Antibody mutations on a helical face of S-adenosylmethionine decarboxylase

The surface covered by this antibody Fv is mostly helical: nonpolar side chains lie among acidic and basic ones, and an acidic loop runs along one edge. It belongs to the S-adenosylmethionine decarboxylase proenzyme of a Dehalococcoidia bacterium, an enzyme family that supplies polyamine synthesis. Every structure and every verdict on binding here is computed, and nothing has been measured. Residues are numbered sequentially along each chain.

Target sequence: MHLAIDGYGADSAKLSDETLVFRFLDEYPNVIGMTKVAAPQVYSYTGKVPDDWGVSGFVIIAESHISVHTFPDKGYLNIDIFSCNDFDISTSLDDVKAAFGVKGEVKTWTMDRSFDHATPREAYAGMVRERVFLSTARGSGDA
Starting antibody, heavy and light chains: VH: QVQLVQSGAELKKPGSSVKVSCKASGYLSLFAAFNWVKQAPGQGLEWIGRIKLLSGSTHYNQDFKDKATLTVDKSTNTAYMELSSLRSEDTAVYYCARQDYYAFYDWGQGTLVTVSS VL: DIQMTQSPSTLSASVGDRVTITCKASENDKQRLSWYQQKPGKAPKLLIYGASNLETGVPSRFSGSGSGTDFTLTISSLQPDDFATYYCGQVSKHRSTFGQGTKVEVK

Backbone model:
Amino acid sequence: MHLAIDGYGADSAKLSDETLVFRFLDEYPNVIGMTKVAAPQVYSYTGKVPDDWGVSGFVIIAESHISVHTFPDKGYLNIDIFSCNDFDISTSLDDVKAAFGVKGEVKTWTMDRSFDHATPREAYAGMVRERVFLSTARGSGDA
Amino acid sequence: QVQLVQSGAELKKPGSSVKVSCKASGYLSLFAAFNWVKQAPGQGLEWIGRIKLLSGSTHYNQDFKDKATLTVDKSTNTAYMELSSLRSEDTAVYYCARQDYYAFYDWGQGTLVTVSS
Amino acid sequence: DIQMTQSPSTLSASVGDRVTITCKASENDKQRLSWYQQKPGKAPKLLIYGASNLETGVPSRFSGSGSGTDFTLTISSLQPDDFATYYCGQVSKHRSTFGQGTKVEVK
Repeated sequence: MHLAIDGYGADSAKLSDETLVFRFLDEYPNVIGMTKVAAPQVYSYTGKVPDDWGVSGFVIIAESHISVHTFPDKGYLNIDIFSCNDFDISTSLDDVKAAFGVKGEVKTWTMDRSFDHATPREAYAGMVRERVFLSTARGSGDA
Repeated sequence: QVQLVQSGAELKKPGSSVKVSCKASGYLSLFAAFNWVKQAPGQGLEWIGRIKLLSGSTHYNQDFKDKATLTVDKSTNTAYMELSSLRSEDTAVYYCARQDYYAFYDWGQGTLVTVSS
Repeated sequence: DIQMTQSPSTLSASVGDRVTITCKASENDKQRLSWYQQKPGKAPKLLIYGASNLETGVPSRFSGSGSGTDFTLTISSLQPDDFATYYCGQVSKHRSTFGQGTKVEVK
């Protein structure tokens, strides 16, 4: 299962906290029953414009990953949770909102990422169909 | 290592309510979940429900949905279970337990609740 | 909803015996099946998680196995400290369940 999350109106202090981002990546694999391949990697990032900065990190979990990108001046973050295991989407949304103080809108996408297609072209077509379906179901998050 | 310490034994009359506490000490995951388990005298273990410390998210055994209410206080790392409309069959030892994905790893010492007239 | 059926309910054994306790789950979820030991007046203690993984500090005479929906706790050579009640349990996304227990008594 692959869950992508965009969160708005998040707590700026939490979004700038490298230790918090590291703890999220270090501890969340256990919540979804996954084993880390290595310790998380977390970096502070500064871009070309004044408010383009934040914390970025990821952790590899077997054949999967979790990633976090924060933008403290914007109150925005995005998170990818890609896991071989199925996990409860509503519970994961609650966990993310509580961890980073997300008070605004939340946008989500979910998709099945598998190798059951015979060719790369067929796999791509399957992903496009799932993505269209998930887009029509989005907006279930709290604004 | 996490230690769970529960509130003391309670003697209650039918129709009243009781609130049992479970305080965690030691290092807790951001995603710590507290579970409550009933054990009536001479009986087995029966899962009541679970609550996540950080989010306050709950899941209940359907049999306890109208009996138990789970809450948390994040500032003290304490979980609470309130039992309402007490009856004699609510007499039991109540445990709190911390879970991860696989199992209940840490258990409180238990709280005896006795309901008698 | 996963239901757990444990057998036997009571087992009489002597020190040195090989003891086998079974747990049958209504659905296959081997990853999250666990075994607990409980002594009178004490909280349960985790022995085995993920059907077969021994928890830290648990003696190696305890082992777990399972296939599909059938799971087994084995004590290879029963010791005096092992007279207790044993439970299988399962954690799932939305709920958790225990077997009804097996009391291991002195023969």

The first heavy-chain loop, CDR-H1, lies over target residues Arg23, Phe24, Glu27, Tyr28 and Val31. CDR-H2 reaches Thr91, Asp94, Asp95, Ala98 and Ala99, CDR-H3 meets Asn30, Ile32 and Gly33, and the light chain's CDR-L3 touches Phe87 and Asp88. Each step below mutates the incumbent, the best design so far, which at first is the starting antibody.

The first step combines heavy-chain Leu28→Ala and Leu30→Ser in CDR-H1 with Ser55→Asn in CDR-H2. The variant's affinity probably sinks far below the incumbent's, so the starting antibody stays. There, the backbones of Leu28 and Leu30 hydrogen-bond to target Arg23 and Glu27, Leu30 also lies against Arg23, and Ser55 rests on Asp94. The variant's placement is too uncertain for its new contacts to be read. The small, polar Ser30 probably offers too little nonpolar surface, though the three mutations cannot be separated.

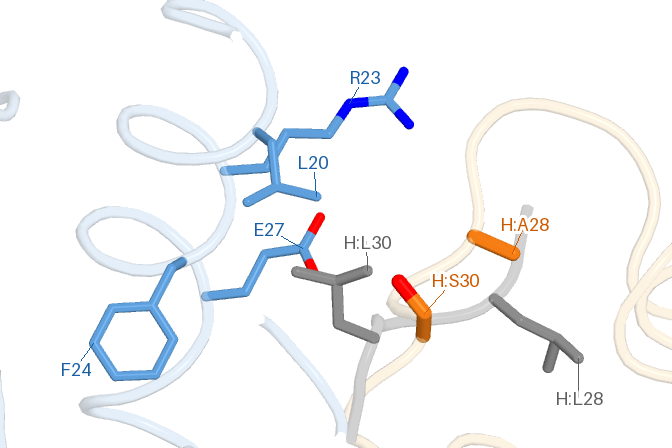
Heavy-chain Leu30→Ser and Leu28→Ala near target Leu20, Arg23, Phe24 and Glu27, with the old side chains gray, the new ones orange and the target's residues blue. Dashes in these pictures mark polar contacts in a single prediction; the discussion ignores those that don't recur across predictions.

The next step is a single mutation, heavy-chain Leu30→Met. Were the binder to take it on, the predicted result would be an improvement in binding, and the variant becomes the incumbent. Leu30 touches only Arg23 with its side chain; Met30 reaches target Leu20, Arg23, Phe24 and Ala99, and its backbone still hydrogen-bonds to Glu27. Nearby, heavy-chain Phe31 gains Ala99 and light-chain Lys93 forms a salt bridge with Asp88, while heavy-chain Tyr27 loses a hydrogen bond to Arg23. Met's long, flexible, nonpolar side chain probably suits this mixed patch.

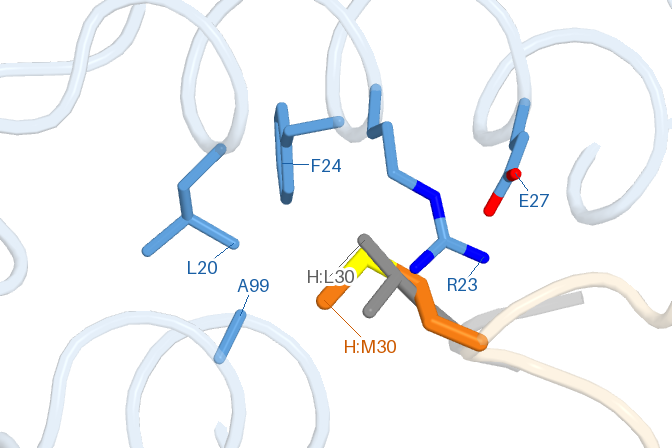
Heavy-chain Leu30→Met beside target Leu20, Arg23, Phe24, Glu27 and Ala99.

The same position changes again, alone: heavy-chain Met30→Phe. Carrying it, the binder forms an interaction with the target that is predicted to be much weaker than the incumbent's, so Met30 stays. Phe30 still covers Leu20 and Arg23 and keeps the backbone hydrogen bond to Glu27, but loses Phe24 and Ala99. Light-chain Lys30 also loses its salt bridge with Asp86. A stiff aromatic ring probably adapts to this patch less well than Met, although these losses look modest for so large a drop.

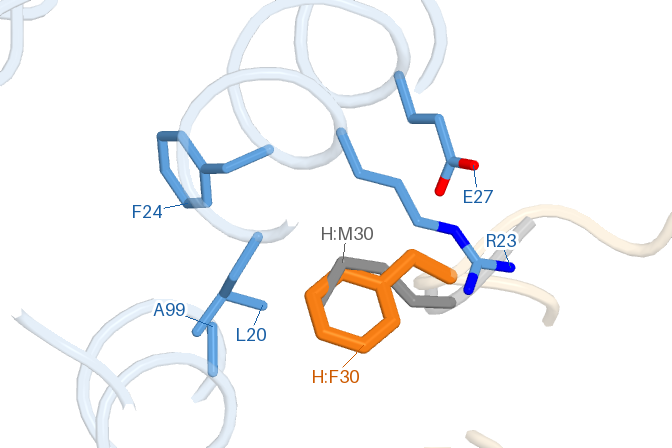
Heavy-chain Met30→Phe beside target Leu20, Arg23, Phe24, Glu27 and Ala99.

Three neighbors in CDR-H1 now change together: heavy-chain Leu28→Gln, Met30→Leu and Phe31→Asn. This variant's affinity probably falls far below the incumbent's, and it is set aside. In the incumbent, Phe31 is the broadest contact of the loop, lying against target Phe24, Glu27, Tyr28, Val31, Asp95 and Ala99. No reliable position is predicted for the variant, so its contacts stay unknown. Replacing a large aromatic ring with small, polar Asn is a probable cause, but the trio hides each share.

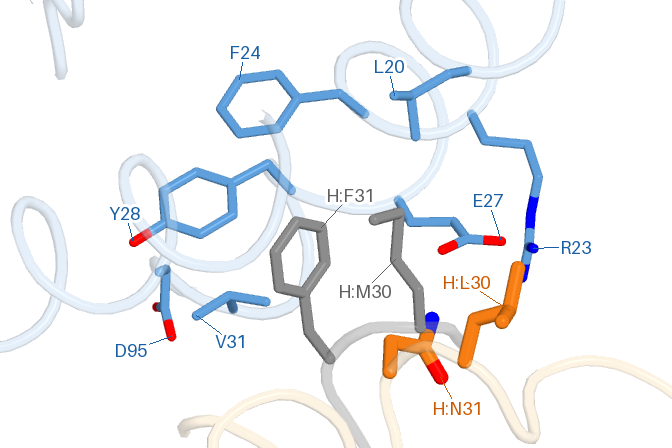
Heavy-chain Phe31→Asn and Met30→Leu, laid onto the earlier design's pose, near target Leu20, Arg23, Phe24, Glu27, Tyr28, Val31 and Asp95.

Another trio follows: heavy-chain Leu28→Asn and Ser29→Ala in CDR-H1, with Asp100→Gly in CDR-H3. Were the binder to take on all three, the predicted result would be a large loss of binding; the incumbent holds. Asn28 touches Glu27, but the backbone hydrogen bond to Arg23 disappears. Ser29 hydrogen-bonds to Glu27, whereas Ala29 only grazes Arg23 and Glu27. Position 100 has just a slight contact with Asn30 either way. Tyr27 and Tyr102 of the heavy chain lose hydrogen bonds to Glu27 and the backbone of Gly33, while light-chain Lys93 gains one to Ser90. Ala's lack of a polar group probably contributes.

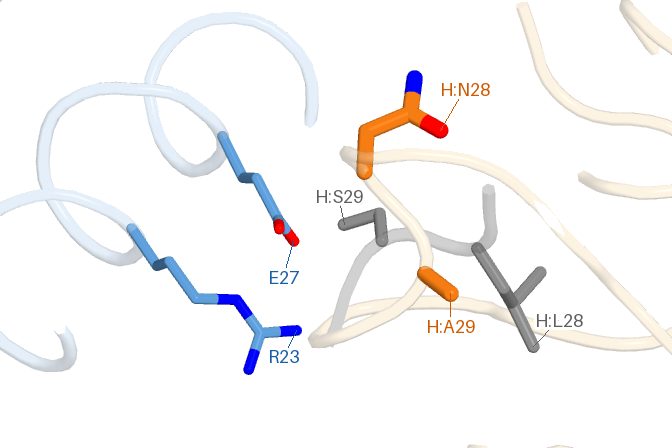
Heavy-chain Ser29→Ala and Leu28→Asn near target Arg23 and Glu27.

This step pairs heavy-chain Ser29→Asn with light-chain Lys93→Pro in CDR-L3. With both, the binder forms an interaction with the target that is predicted to be stronger than the incumbent's, and the pair is carried forward. Asn29 lies against Glu27, and its side chain hydrogen-bonds to that residue's backbone. Pro93 still touches Asp88 but gives up Lys93's salt bridge. Light-chain His94 now leans on Asp88 too, while heavy-chain Phe31 loses Glu27. Asn, both larger than Ser and polar, probably suits Glu27, yet the pair leaves the credit undivided.

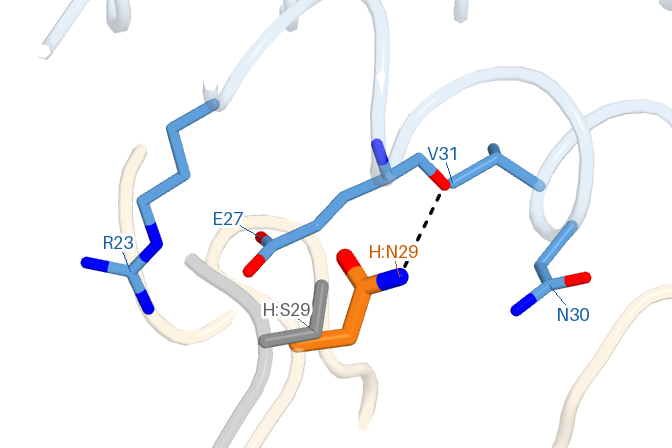
Heavy-chain Ser29→Asn near target Arg23, Glu27, Asn30 and Val31.

Two aromatic residues of CDR-H1 are replaced next: heavy-chain Tyr27→Gly and Phe31→Lys. The double variant's affinity probably drops far below the incumbent's, so both rings stay. Tyr27 hydrogen-bonds to and lies against target Glu27; Phe31 covers Phe24, Tyr28, Val31, Asp95 and Ala99. The variant's pose is not trustworthy enough to show what replaces them. The likeliest reason is the loss of aromatic surface, though either mutation might dominate.

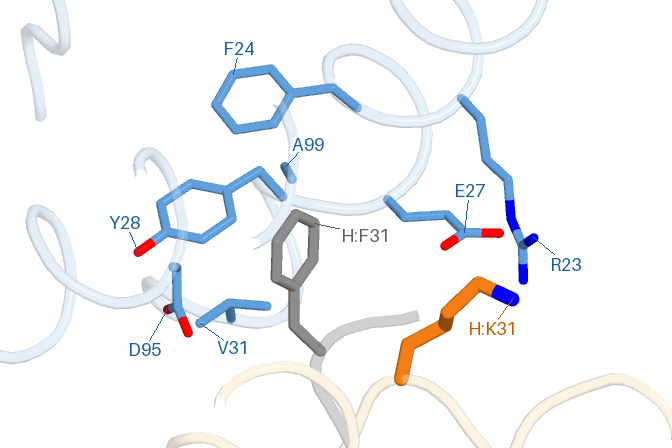
Heavy-chain Phe31→Lys, laid onto the earlier design's pose, near target Arg23, Phe24, Glu27, Tyr28, Val31, Asp95 and Ala99.

The same two positions take other residues, heavy-chain Tyr27→His and Phe31→Pro, joined by Leu54→Ser in CDR-H2. Were the binder to carry these, the expected result would be a large loss of binding, and the incumbent remains. Its Leu54 sits on target Ala98 and Ala99, beside the area held by Phe31. Once more, the model cannot place the variant with confidence. Pro31 and Ser54 offer less nonpolar surface than Phe and Leu, which probably hurts, but no single mutation can be blamed.

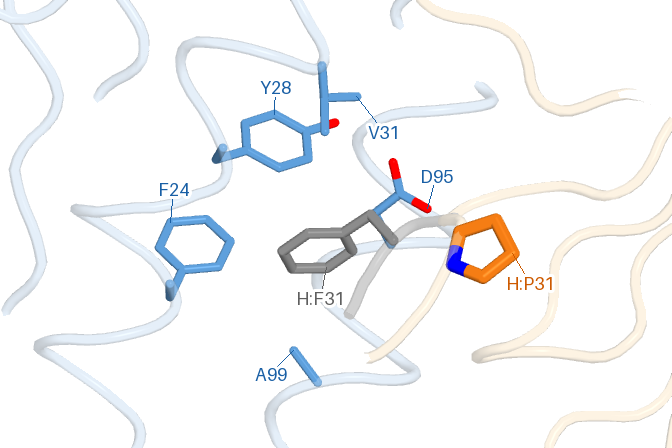
Heavy-chain Phe31→Pro, laid onto the earlier design's pose, near target Phe24, Tyr28, Val31, Asp95 and Ala99.

Attention moves to the light chain, with Lys30→Gly in CDR-L1 and His94→Tyr in CDR-L3. Carrying both, the binder forms an interaction with the target that is predicted to match the incumbent's, so neither is adopted. Lys30 makes a salt bridge with Asp86, and Gly30 makes no lasting contact. His94 hydrogen-bonds to Asp88 and lies against it; Tyr94 keeps only the second contact. These losses would suggest weaker binding, and the contacts do not explain why none is predicted.

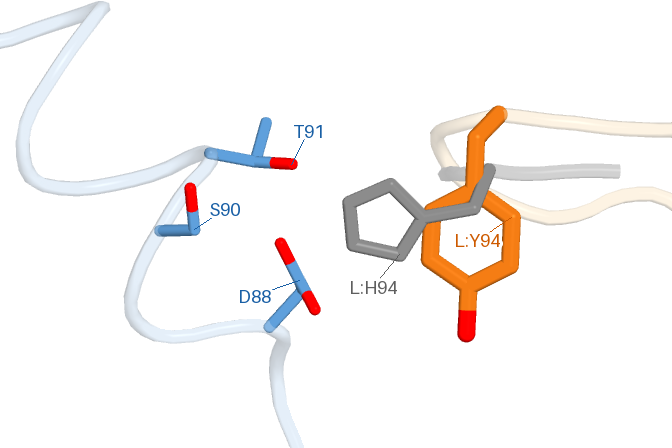
Light-chain His94→Tyr near target Asp88, Ser90 and Thr91.

One mutation on each chain comes next: heavy-chain Met30→Asn and light-chain His94→Glu. The pair's affinity probably sinks far below the incumbent's, which is kept. Met30 covers Leu20 and Arg23 there, with its backbone bonded to Glu27, and His94 meets Asp88. The variant's own contacts cannot be read reliably. Short, polar Asn is probably a poor stand-in for Met, but Glu94, as negative as Asp88, may share the blame.

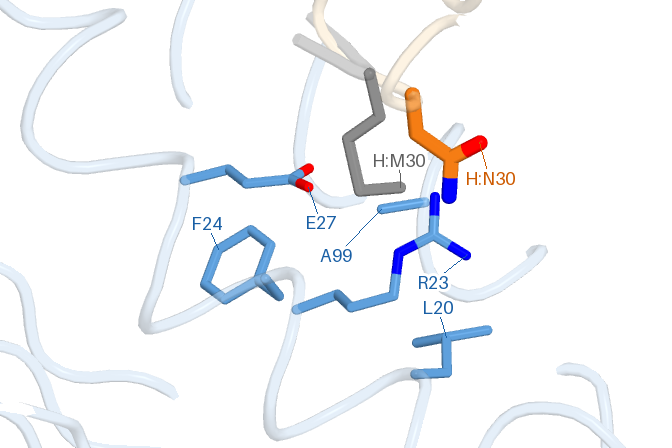
Heavy-chain Met30→Asn near target Leu20, Arg23, Phe24, Glu27 and Ala99.

Here heavy-chain Phe31→Met and Tyr101→Asn, the latter in CDR-H3, accompany light-chain Lys30→Gly. Were the binder to take on this trio, the predicted result would be a large loss of binding, and the incumbent stands. Met31 keeps every contact of Phe31 except Ala99. Tyr101 covers target Val31, Ile32, Gly33 and Asn85, and its side chain hydrogen-bonds to the backbone of Asp86; Asn101 retains only Val31 and Gly33. Gly30 again loses the salt bridge with Asp86. Elsewhere Met30 gains Phe24 and Asn29 stops resting on Glu27. Asn's smaller size at position 101 probably matters, without proof that it matters most.

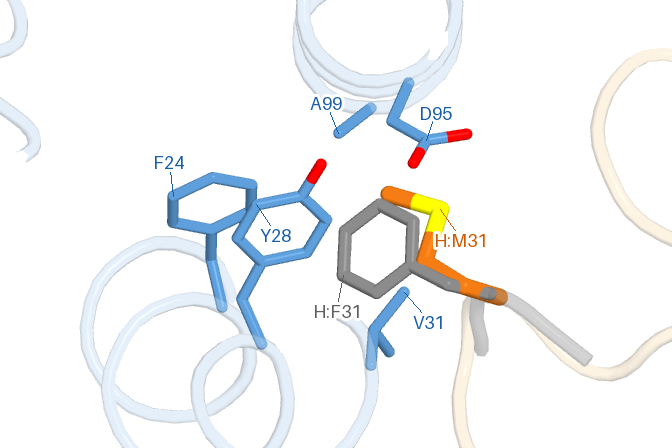
Heavy-chain Phe31→Met near target Phe24, Tyr28, Val31, Asp95 and Ala99.

Three heavy-chain mutations follow: Leu28→Phe in CDR-H1, with Asp100→Glu and Tyr105→Asp in CDR-H3. Carrying them, the binder forms an interaction with the target that is predicted to be stronger than the incumbent's, and it takes over. Phe28 keeps the same backbone hydrogen bond to Arg23. Asp100 has no steady contact in the previous design, whereas Glu100 hydrogen-bonds to Asn30. Position 105 touches nothing on the target before or after, and light-chain His94 loses its contacts with Asp88. Glu's extra length probably helps it reach Asn30, but the gain belongs to the trio.

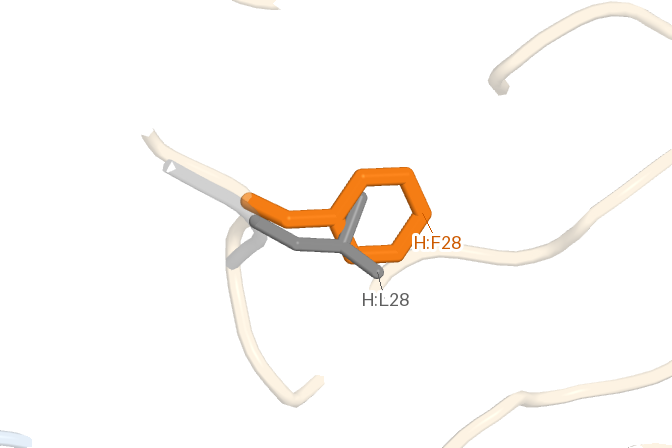
Heavy-chain Leu28→Phe, with no target residue close enough to be drawn.

Two CDR-H3 positions change now: heavy-chain Glu100→Asp and Tyr102→Arg. This variant's affinity probably lies far below the incumbent's, so it is dropped. Asp100 merely grazes Asn30 and loses the hydrogen bond. Tyr102 lightly touches Asp86, Phe87 and Asp88, but Arg102 finds no steady contact, despite its charge opposite to the two Asp residues. Asp's shorter side chain probably explains the lost bond; the contacts do not account for the full size of the fall.

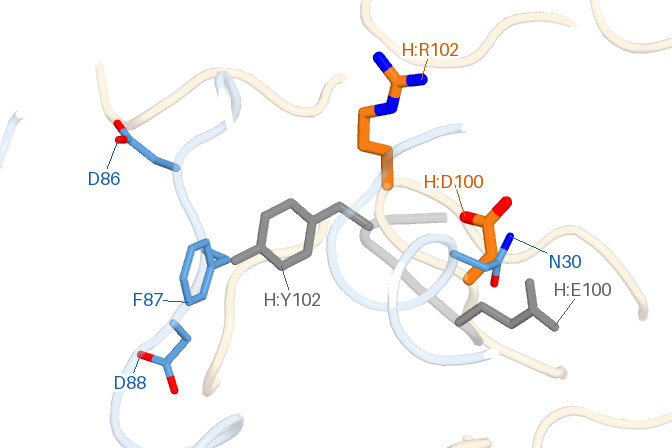
Heavy-chain Glu100→Asp and Tyr102→Arg near target Asn30, Asp86, Phe87 and Asp88.

This step joins heavy-chain Tyr27→Thr and Phe28→Ser with Tyr101→Asp. Were the binder to accept them, the predicted result would be a large loss of binding, and the incumbent is retained. Thr27 makes no steady contact where Tyr27 meets Glu27. Ser28 preserves the backbone hydrogen bond to Arg23. Asp101 only brushes Asn30, giving up Val31, Ile32, Gly33 and the bond to the backbone of Asp86, and Glu100 loses its bond to Asn30. Losing the aromatic rings at 27 and 101 is the probable reason, with their shares unresolved.

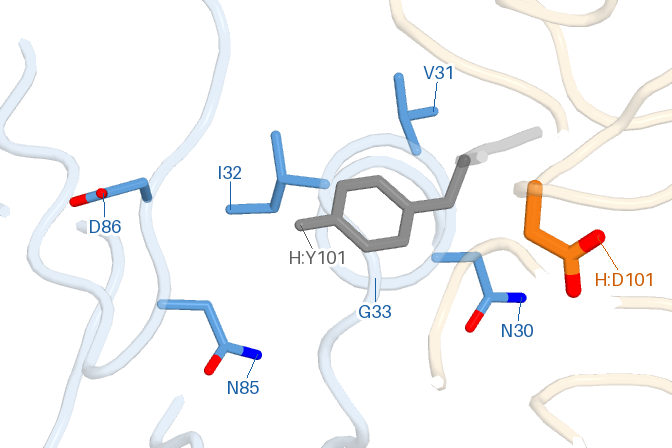
Heavy-chain Tyr101→Asp near target Asn30, Val31, Ile32, Gly33, Asn85 and Asp86.

The best design overall is therefore the one that gained Phe28, Glu100 and Asp105, on top of Asn29, Met30 and light-chain Pro93. Its binding is predicted to be far stronger than the starting antibody's.

Best design, heavy and light chains: VH: QVQLVQSGAELKKPGSSVKVSCKASGYFNMFAAFNWVKQAPGQGLEWIGRIKLLSGSTHYNQDFKDKATLTVDKSTNTAYMELSSLRSEDTAVYYCARQEYYAFDDWGQGTLVTVSS VL: DIQMTQSPSTLSASVGDRVTITCKASENDKQRLSWYQQKPGKAPKLLIYGASNLETGVPSRFSGSGSGTDFTLTISSLQPDDFATYYCGQVSPHRSTFGQGTKVEVK

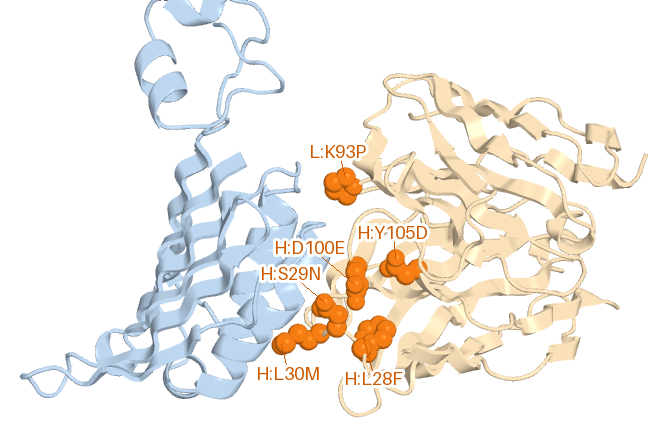
The whole final complex, with the target pale blue, the binder pale orange and the side chains that differ from the start shown as orange spheres.

What does this target want from a binder? The predictions favor a heavy chain that carries most of the interface. The clearest lesson is at position 30, where single mutations show Met preferred to both Leu and Phe: flexible and nonpolar, over Leu20 and Arg23. At position 31 they favor keeping Phe against Phe24, Tyr28, Val31, Asp95 and Ala99; Asn, Lys, Pro and Met all appear in much weaker variants, though always with other mutations. Tyr27 beside Glu27 and Tyr101 over Val31, Ile32 and Gly33 likewise look worth keeping, with the same doubt.

Asn29 and Glu100 offer polar partners to Glu27 and Asn30, and both arrive in improved combinations. Phe28 does too, but its listed contact comes from the backbone, so the value of its ring is unclear. Leu54 on Ala98 and Ala99 is best left nonpolar, while heavy-chain Lys52 and light-chain Arg32 form salt bridges with Asp95 and Asp86 that no step tests. The light chain seems more forgiving: Pro93 sits in the best design, and Gly30 with Tyr94 costs nothing in the prediction. The predictions advise against small or polar replacements at the nonpolar heavy-chain contacts, and give reason for caution about adding negative charge near Asp86 and Asp88.